The target is the damage-inducible protein DinB from Solitalea.

Target sequence: MKSHFQRLYEYENWANGRVINTLKQISNPPERSLLLLAHLLISQREWLHRIVKKTTTNKFWELYDLEQSESLYNQNSEEWRHFFLTIQEDDLNVPFHYQTSKGEQYDTPMFDILTHLINHSSYHRGQIIDSLKGVIEPLPITDFIVFSRNP

Starting binder sequence: SERSRRIIEKVIDRIARQYAQGTPEERKNVLERVKIHAENSPLFLRILEEKGYDYAALMKLLQ

Co-folded model of the target and the binder:
Amino acid sequence: MKSHFQRLYEYENWANGRVINTLKQISNPPERSLLLLAHLLISQREWLHRIVKKTTTNKFWELYDLEQSESLYNQNSEEWRHFFLTIQEDDLNVPFHYQTSKGEQYDTPMFDILTHLINHSSYHRGQIIDSLKGVIEPLPITDFIVFSRNP
Amino acid sequence: SERSRRIIEKVIDRIARQYAQGTPEERKNVLERVKIHAENSPLFLRILEEKGYDYAALMKLLQ
């Protein structure tokens, strides 16, 4: 199970890298595309920083330019790589305790947090690609199955 | 919960064995994992201390 999440995070890096490279070919990337990309990457940082108790902003929606997003992409790649080198398989089942802004408390297995981030990223990556229709051709191919053909 | 307690007890027992048998780098990894869990799971911290481990002392070793 841990090795599967490491592979899914390698997929995340590959897919987000392809999106960033496509956006670099556009002189004035759509603001919506940049906002969605930043949100995707900020969400990955914020959840990891909650887990490892680093400083968080709790601001999940900010407009970044492409240079700022690429910097965060690189930071996320390094910090998530270190996280997967640190944890082991059974660590994924230990509950993560957190509190909502309304004071509701939850115990969520680390497994579900990692699953959430993969699903969240795929959702927003689809929105980014959709926002690029009519702006650039070809659109980036980010299907997991395409990634899987290059073990 | 009783299921969560059993999960945490197994993790702590494995961590203790890894620490006892580990290289200095492996011991550092173990302490980093203890820190992640104790700071994110009050139940983990409680069970760790019930088993006789001193969390504050362990974190001094990580420094």
């Amino acid at each position: 199970m841990k090795s599967h999440f490491q592979r899914l995070y390698e997929y995340e890096n590959w897919a987000n890298g392809r999106v960033i490279n496509t956006l670099k070919q556009i002189s004035n990337p759509p603001e919506r595309s940049l906002l969605l990309l930043a949100h995707l990457l900020i969400s990955q940082r914020e959840w990891l920083h909650r887990i490892v108790k680093k400083t968080t902003t709790n601001k999940f929606w900010e407009l970044y330019d492409l240079e700022q997003s690429e910097s965060l992409y690189n930071q996320n790649s390094e910090e998530w790589r270190h996280f997967f080198l640190t944890i082991q398989e059974d660590d994924l089942n230990v509950p993560f305790h957190y509190q909502t802004s309304k004071g509701e408390q939850y115990d969520t297995p680390m497994f579900d947090i990692l699953t959430h981030l993969i699903n969240h990223s795929s959702y927003h990556r689809g929105q980014i690609i959709d926002s690029l229709k009519g702006v650039i051709e070809p659109l980036p191919i980010t299907d997991f199955i395409v990634f899987s053909r290059n073990p | 919960s009783e299921r969560s307690r059993r999960i945490i007890e197994k993790v702590i027992d494995r961590i203790a064995r890894q620490y006892a048998q580990g290289t200095p780098e492996e011991r550092k990894n173990v302490l980093e994992r203890v820190k992640i869990h104790a700071e994110n799971s009050p139940l983990f911290l409680r069970i760790l201390e019930e088993k006789g481990y001193d969390y504050a002392a362990l974190m001094k070793l990580l420094q």

Every structure and every change in binding described here is a computed prediction, not a measurement.

The H37F mutant's predicted affinity sinks below that of the starting binder, which remains the parent sequence. His37, on the binder's second helix, hydrogen bonds to the target's Asp91 and rests against both Asp91 and Val94. Phenylalanine keeps a flat ring but has no polar atoms to offer the aspartate. That may account for the loss, although the mutant cannot be placed on the target reliably enough to tell.

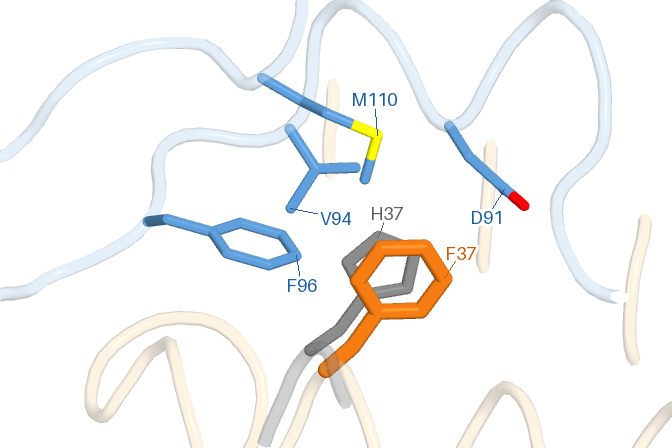
H37F is shown with the old side chain in gray, the new one in orange, and target residues Asp91, Val94, Phe96 and Met110 in blue. Dashes in these pictures mark polar contacts in a single prediction; the discussion ignores those that don't recur across predictions.

What S4W does, basically, is boost predicted binding. Ser4, near the start of the binder's first helix, only grazes the target's Pro95. Tryptophan lies against Pro95 and also reaches the target's Asp107 and Pro109, all of them strand residues. Proline rings make good partners for aromatic side chains, so the broad indole probably helps by covering a surface that serine is too small to use. Trp4 joins the parent sequence.

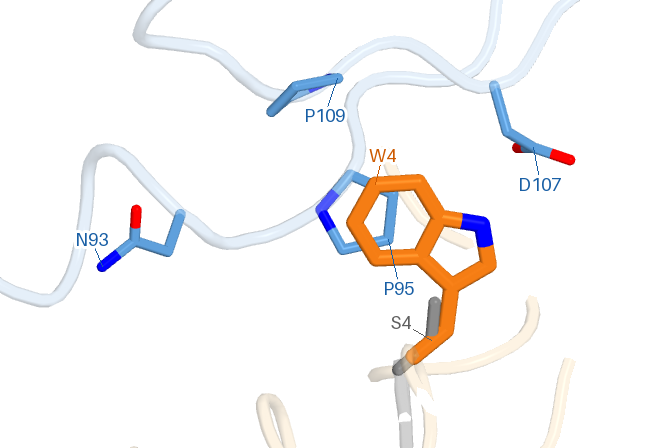
S4W is shown beside target residues Asn93, Pro95, Asp107 and Pro109.

The binding call for F44I is a large predicted loss, and Phe44 stays. This residue on the binder's third helix makes only glancing contact with the target's Val94, as does the isoleucine that replaces it. The binder's Asn29 even gains a hydrogen bond to the target's Gln88, so the contacts do not explain the drop. One possibility is that the phenylalanine ring supports the binder's own fold in a way that a smaller, branched side chain cannot.

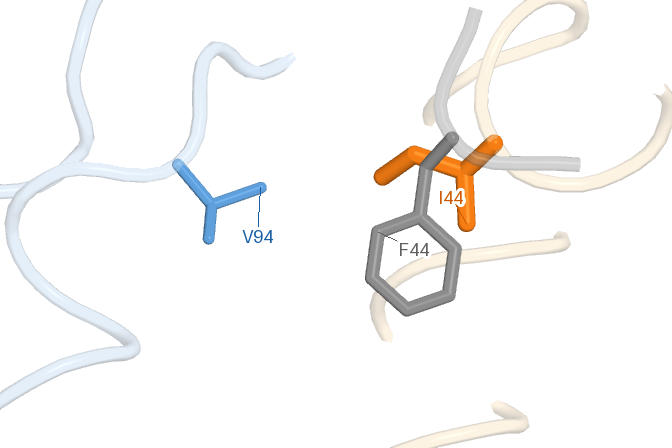
F44I is shown with the target's Val94.

With E2A, predicted affinity stays about level with the parent sequence. Glu2 sits on the binder's first helix and has no lasting contact with the target, and neither does alanine. Its negative charge seems to matter little to the interface, and the mutation is not kept.

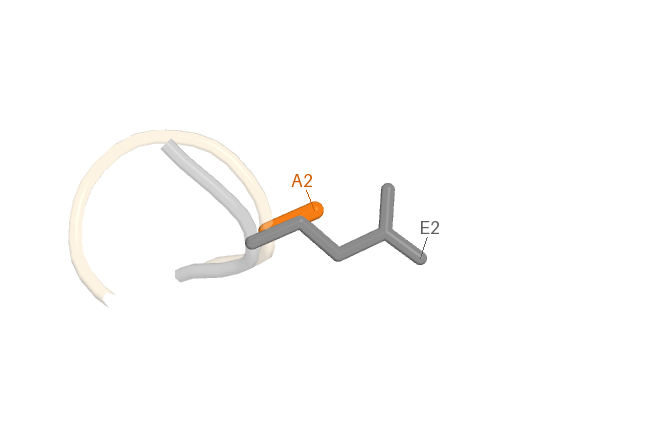
E2A is shown in close-up, with no target residue near enough to draw.

The effect of S41M is to strengthen modelled binding. Ser41, in the loop between the binder's second and third helices, already touches the target's Pro95. Methionine keeps that contact and extends to the target's Asp107, while elsewhere the binder's Arg33 settles against the target's Asp91. A long, flexible, nonpolar side chain plausibly fills out the same strand patch that the binder's Trp4 covers. Met41 is carried forward.

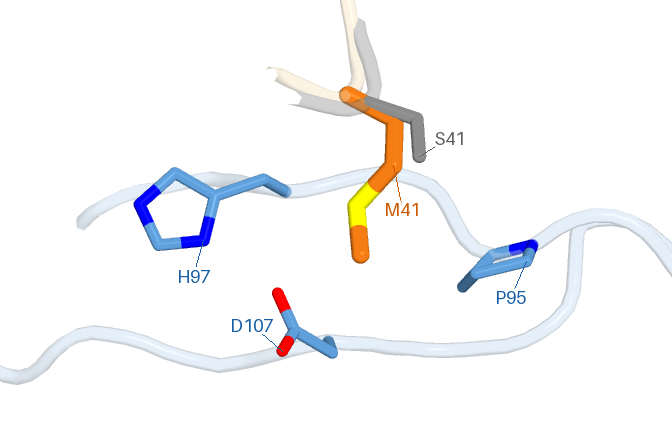
S41M is shown near target residues Pro95, His97 and Asp107.

For I15M+E39G, the prediction is a gain in binding, and both mutations enter the parent sequence. On the binder's first helix, Ile15 has no persistent contact with the target, whereas methionine just reaches the target's Asp91. On the second helix, glycine gives up Glu39's packing against the target's Lys53 but keeps the backbone hydrogen bond to it, which needs no binder side chain. These modest shifts do not clearly explain the gain, and since the mutations arrive together, neither can take the credit.

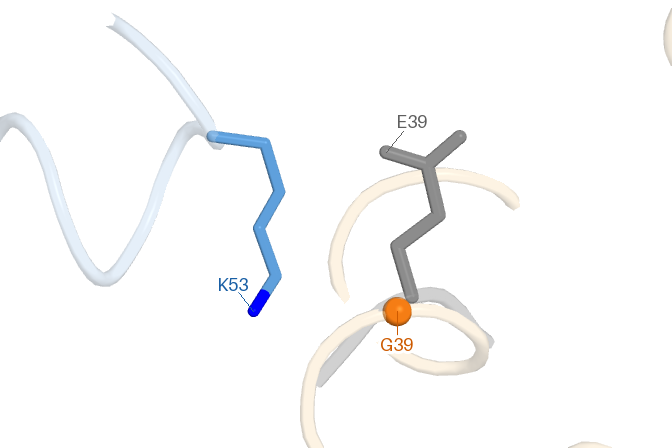
E39G is shown next to the target's Lys53.

When H37F is made in this updated parent sequence, predicted affinity falls far below it. This time there is a pose to inspect. Phenylalanine touches the target's Asp91 and Val94, as histidine does, and adds Phe96 and Met110, while the binder's Phe44 closes in on Val94. But the hydrogen bond from position 37 to Asp91 is gone. The binder's Arg33 also stops packing against Asp91, and its Asn40 loses hydrogen bonds to the target's Lys53 and His97. The extra nonpolar contact apparently cannot pay for a disrupted polar network, so His37 stays.

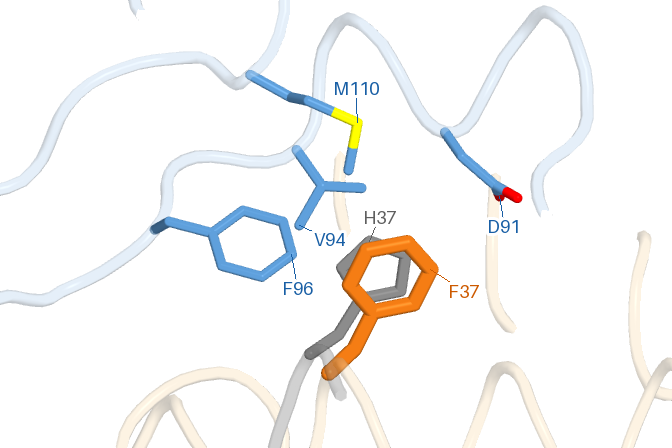
H37F is shown among target residues Asp91, Val94, Phe96 and Met110.

What E32R+R33P does is sharply reduce predicted binding, leaving no dependable pose. Both positions are on the binder's second helix. Glu32 only brushes the target's Thr86, but Arg33 forms salt bridges with the target's Asp90 and Asp91 and lies along Thr86, Gln88 and Asp91. Proline removes that positive charge and tends to break helices as well. It is the likelier culprit, though the pair does not separate the two effects. Neither mutation is kept.

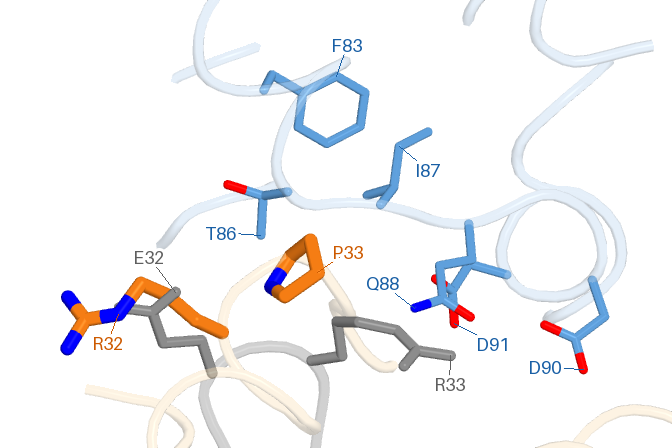
E32R+R33P is laid onto the earlier design's pose, with target residues Phe83, Thr86, Ile87, Gln88, Asp90 and Asp91.

The call for I8R is a heavy loss in computed binding, so Ile8 remains. This residue on the binder's first helix sits against the target's Pro95, a simple pairing of nonpolar surfaces. The arginine mutant has no trustworthy placement, so its contacts are unknown. A reasonable guess is that a long, charged side chain fits poorly in a space that suits compact isoleucine.

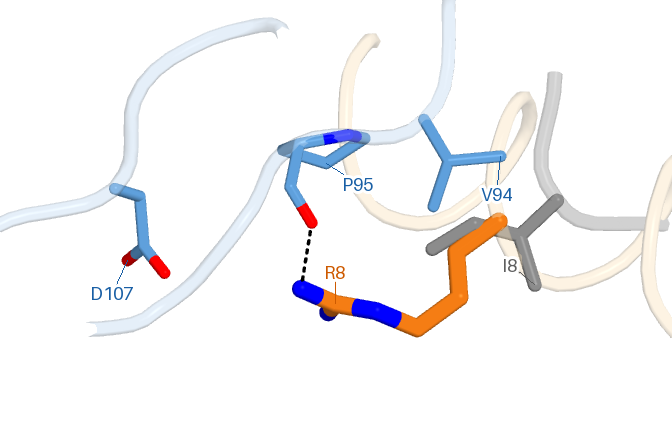
I8R is shown with target residues Val94, Pro95 and Asp107.

The E2A+E25A mutant's affinity is expected to roughly match that of the parent sequence. Glu2 on the binder's first helix and Glu25 on its second make no sustained contact with the target, and the alanines make none either. Removing both charges appears to have little effect at these sites, and the parent sequence is unchanged.

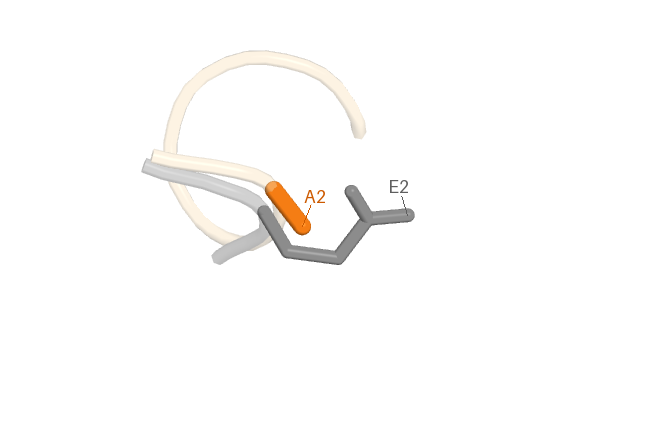
The E2A mutation is shown, with no target residue close enough to appear.

M15Y+G39M cuts predicted binding severely and is dropped. In the parent sequence, Met15 lightly touches the target's Asp91, and Gly39 hydrogen bonds through its backbone to the target's Lys53. Both replacements add bulk, and the mutant yields no convincing pose. Crowding is possible, but position 39 has already accommodated a sizeable glutamate, so size alone is a weak explanation there. Either mutation, or the combination, could be responsible.

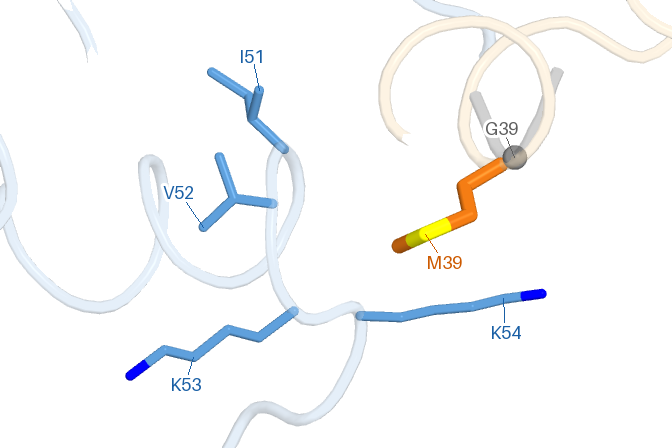
G39M is shown beside target residues Ile51, Val52, Lys53 and Lys54.

The binding prediction for N29R+I36Y is a loss. On the binder's second helix, Asn29 hydrogen bonds to the backbone of the target's Thr86, while arginine finds no stable partner. Ile36 skims the target's Ile51, Val52 and Thr86, and tyrosine instead presses against Phe83 and Ile87. Meanwhile, the binder's Trp4 slips off the target's Asp107, and its Arg33 off Thr86. The new aromatic packing seems not to cover these costs, though the blame cannot be assigned to one mutation. Both are left behind.

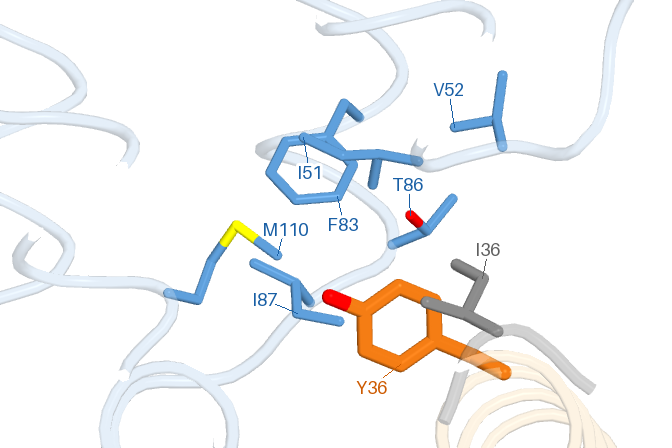
I36Y is shown with target residues Ile51, Val52, Phe83, Thr86, Ile87 and Met110.

E2A, made alone in the current parent sequence, leaves modelled affinity about where it is. As before, neither glutamate nor alanine at this end of the binder's first helix holds on to the target, which fits a position outside the interface. Glu2 is retained.

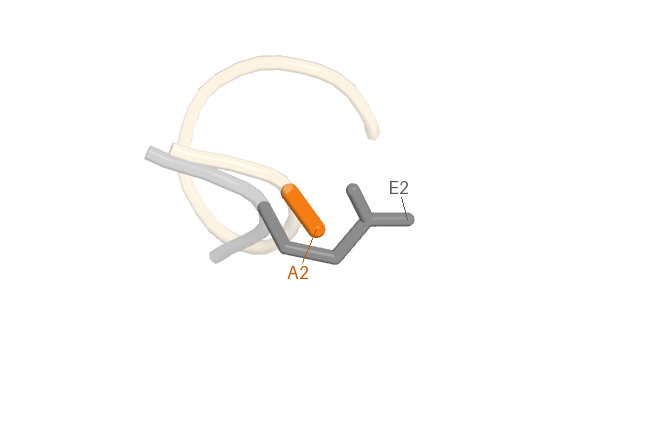
E2A is shown on its own, as no target residue lies within drawing range.

What I47V does, basically, is leave predicted binding as it was. The mutation trims one carbon from a residue on the binder's third helix that has no regular contact with the target in either form. The binder's Met41 picks up a contact with the target's His97, but this brings no clear benefit, and the parent sequence keeps Ile47.

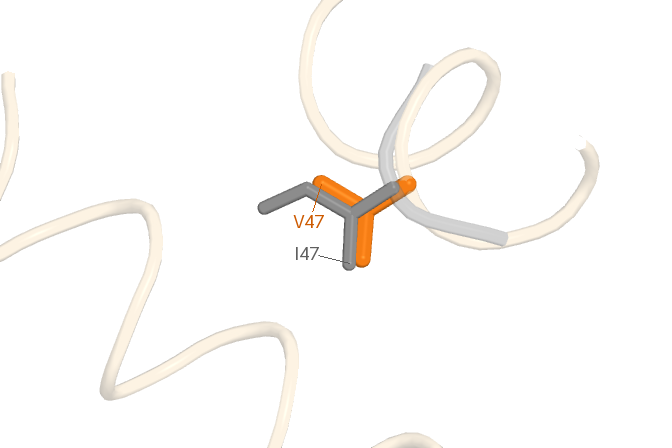
I47V is shown in close-up, with no target residue near enough to include.

The call for N40W is a steep predicted loss, and Asn40 stays. At the end of the binder's second helix, this asparagine hydrogen bonds to the target's Lys53 and to the backbone of Ile51, pairs backbone to backbone with His97, and nestles against Ile51 and Phe96. Tryptophan trades all of that for contact with the target's Val94. The damage also spreads: the binder's Ile7 leaves the target's Asn93, and the target's Asp91 loses both its packing with Arg33 and its hydrogen bond with His37 of the binder. The large ring probably cannot fit this polar site without shifting the binder.

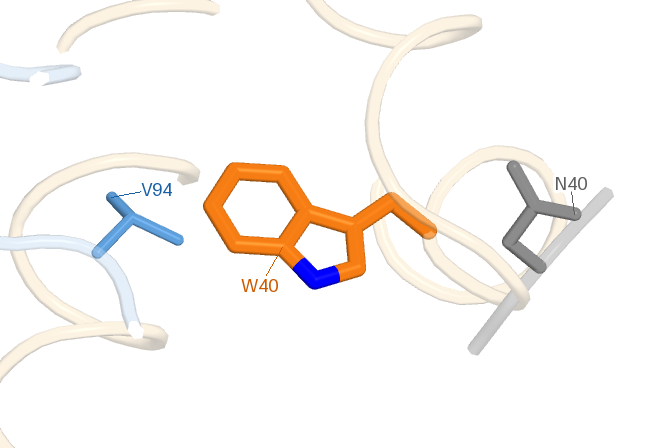
N40W is shown with the target's Val94, with the old binder laid onto the new pose.

The I8W mutant's predicted affinity drops far below that of the parent sequence, which keeps Ile8. Tryptophan preserves the contact with the target's Pro95 and adds Val94, but its neighbours on the first helix pay for it. The binder's Trp4, Ile7 and Val11 lose their packing against the target's Asp107, Asn93 and Asp90, respectively. This suggests that the ring props the helix away from the surface. Together with I8R, it points to a site with little room for anything longer or bulkier than isoleucine.

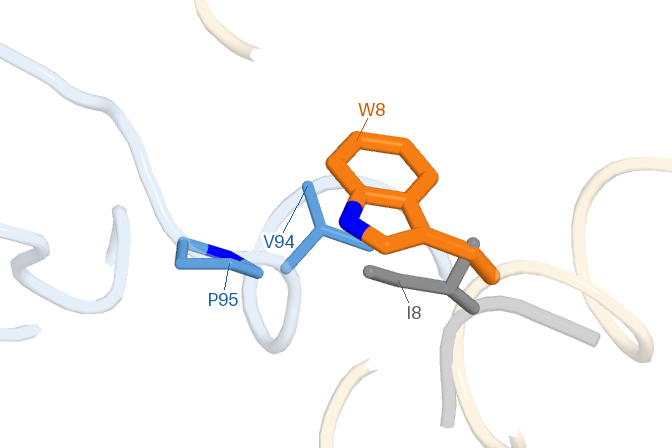
I8W is shown beside target residues Val94 and Pro95.

The best design overall is S4W+I15M+E39G+S41M. It is predicted to bind far better than the starting binder, and its interface is modelled with confidence.

Final binder sequence: SERWRRIIEKVIDRMARQYAQGTPEERKNVLERVKIHAGNMPLFLRILEEKGYDYAALMKLLQ

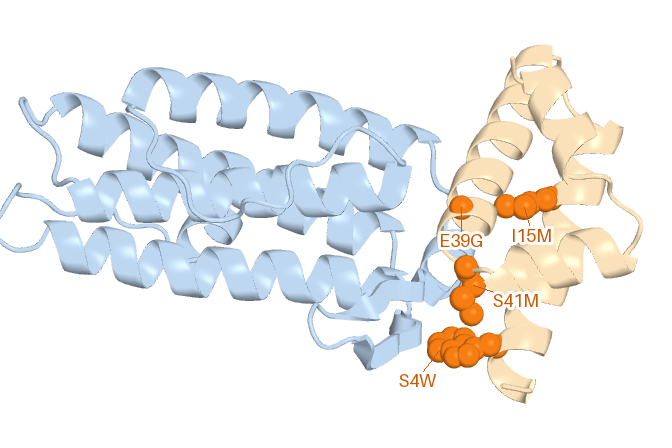
The whole final complex is shown with the target in pale blue, the binder in pale orange, and the side chains that differ from the start as orange spheres.

For this target, the predictions favor a binder that covers the strand surface around Pro95 with nonpolar side chains of suitable size. That means a large aromatic at binder position 4, reaching the target's Asp107 and Pro109, a flexible methionine at 41, and a compact isoleucine at 8. The binder's Ile7, Val11 and Pro42 extend the packing over the target's Asn93, Asp90, Val94 and His97, though none is tested by mutation.

They also favor keeping the polar partners in place. The target's Asp90 and Asp91 are met by positive charges from the binder's Arg14 and Arg33 and a hydrogen bond from His37. The small amide of the binder's Asn40 ties into the target's Ile51 and Lys53 while its backbone pairs with His97, and the binder's Gln18 and Asn29 hydrogen bond to the target's Gln88 and Thr86. Met15 and Gly39 in the binder are supported only as a pair.

The changes to avoid, by these predictions, are aromatic replacements that erase hydrogen bonds at binder positions 37 and 40, oversized side chains at 8, and the combinations E32R+R33P, M15Y+G39M and N29R+I36Y. The binder's Phe44 is worth keeping despite its faint contact, while trimming positions 2, 25 and 47 makes little difference. Added bulk is favored where it reaches new surface and leaves the existing contacts intact.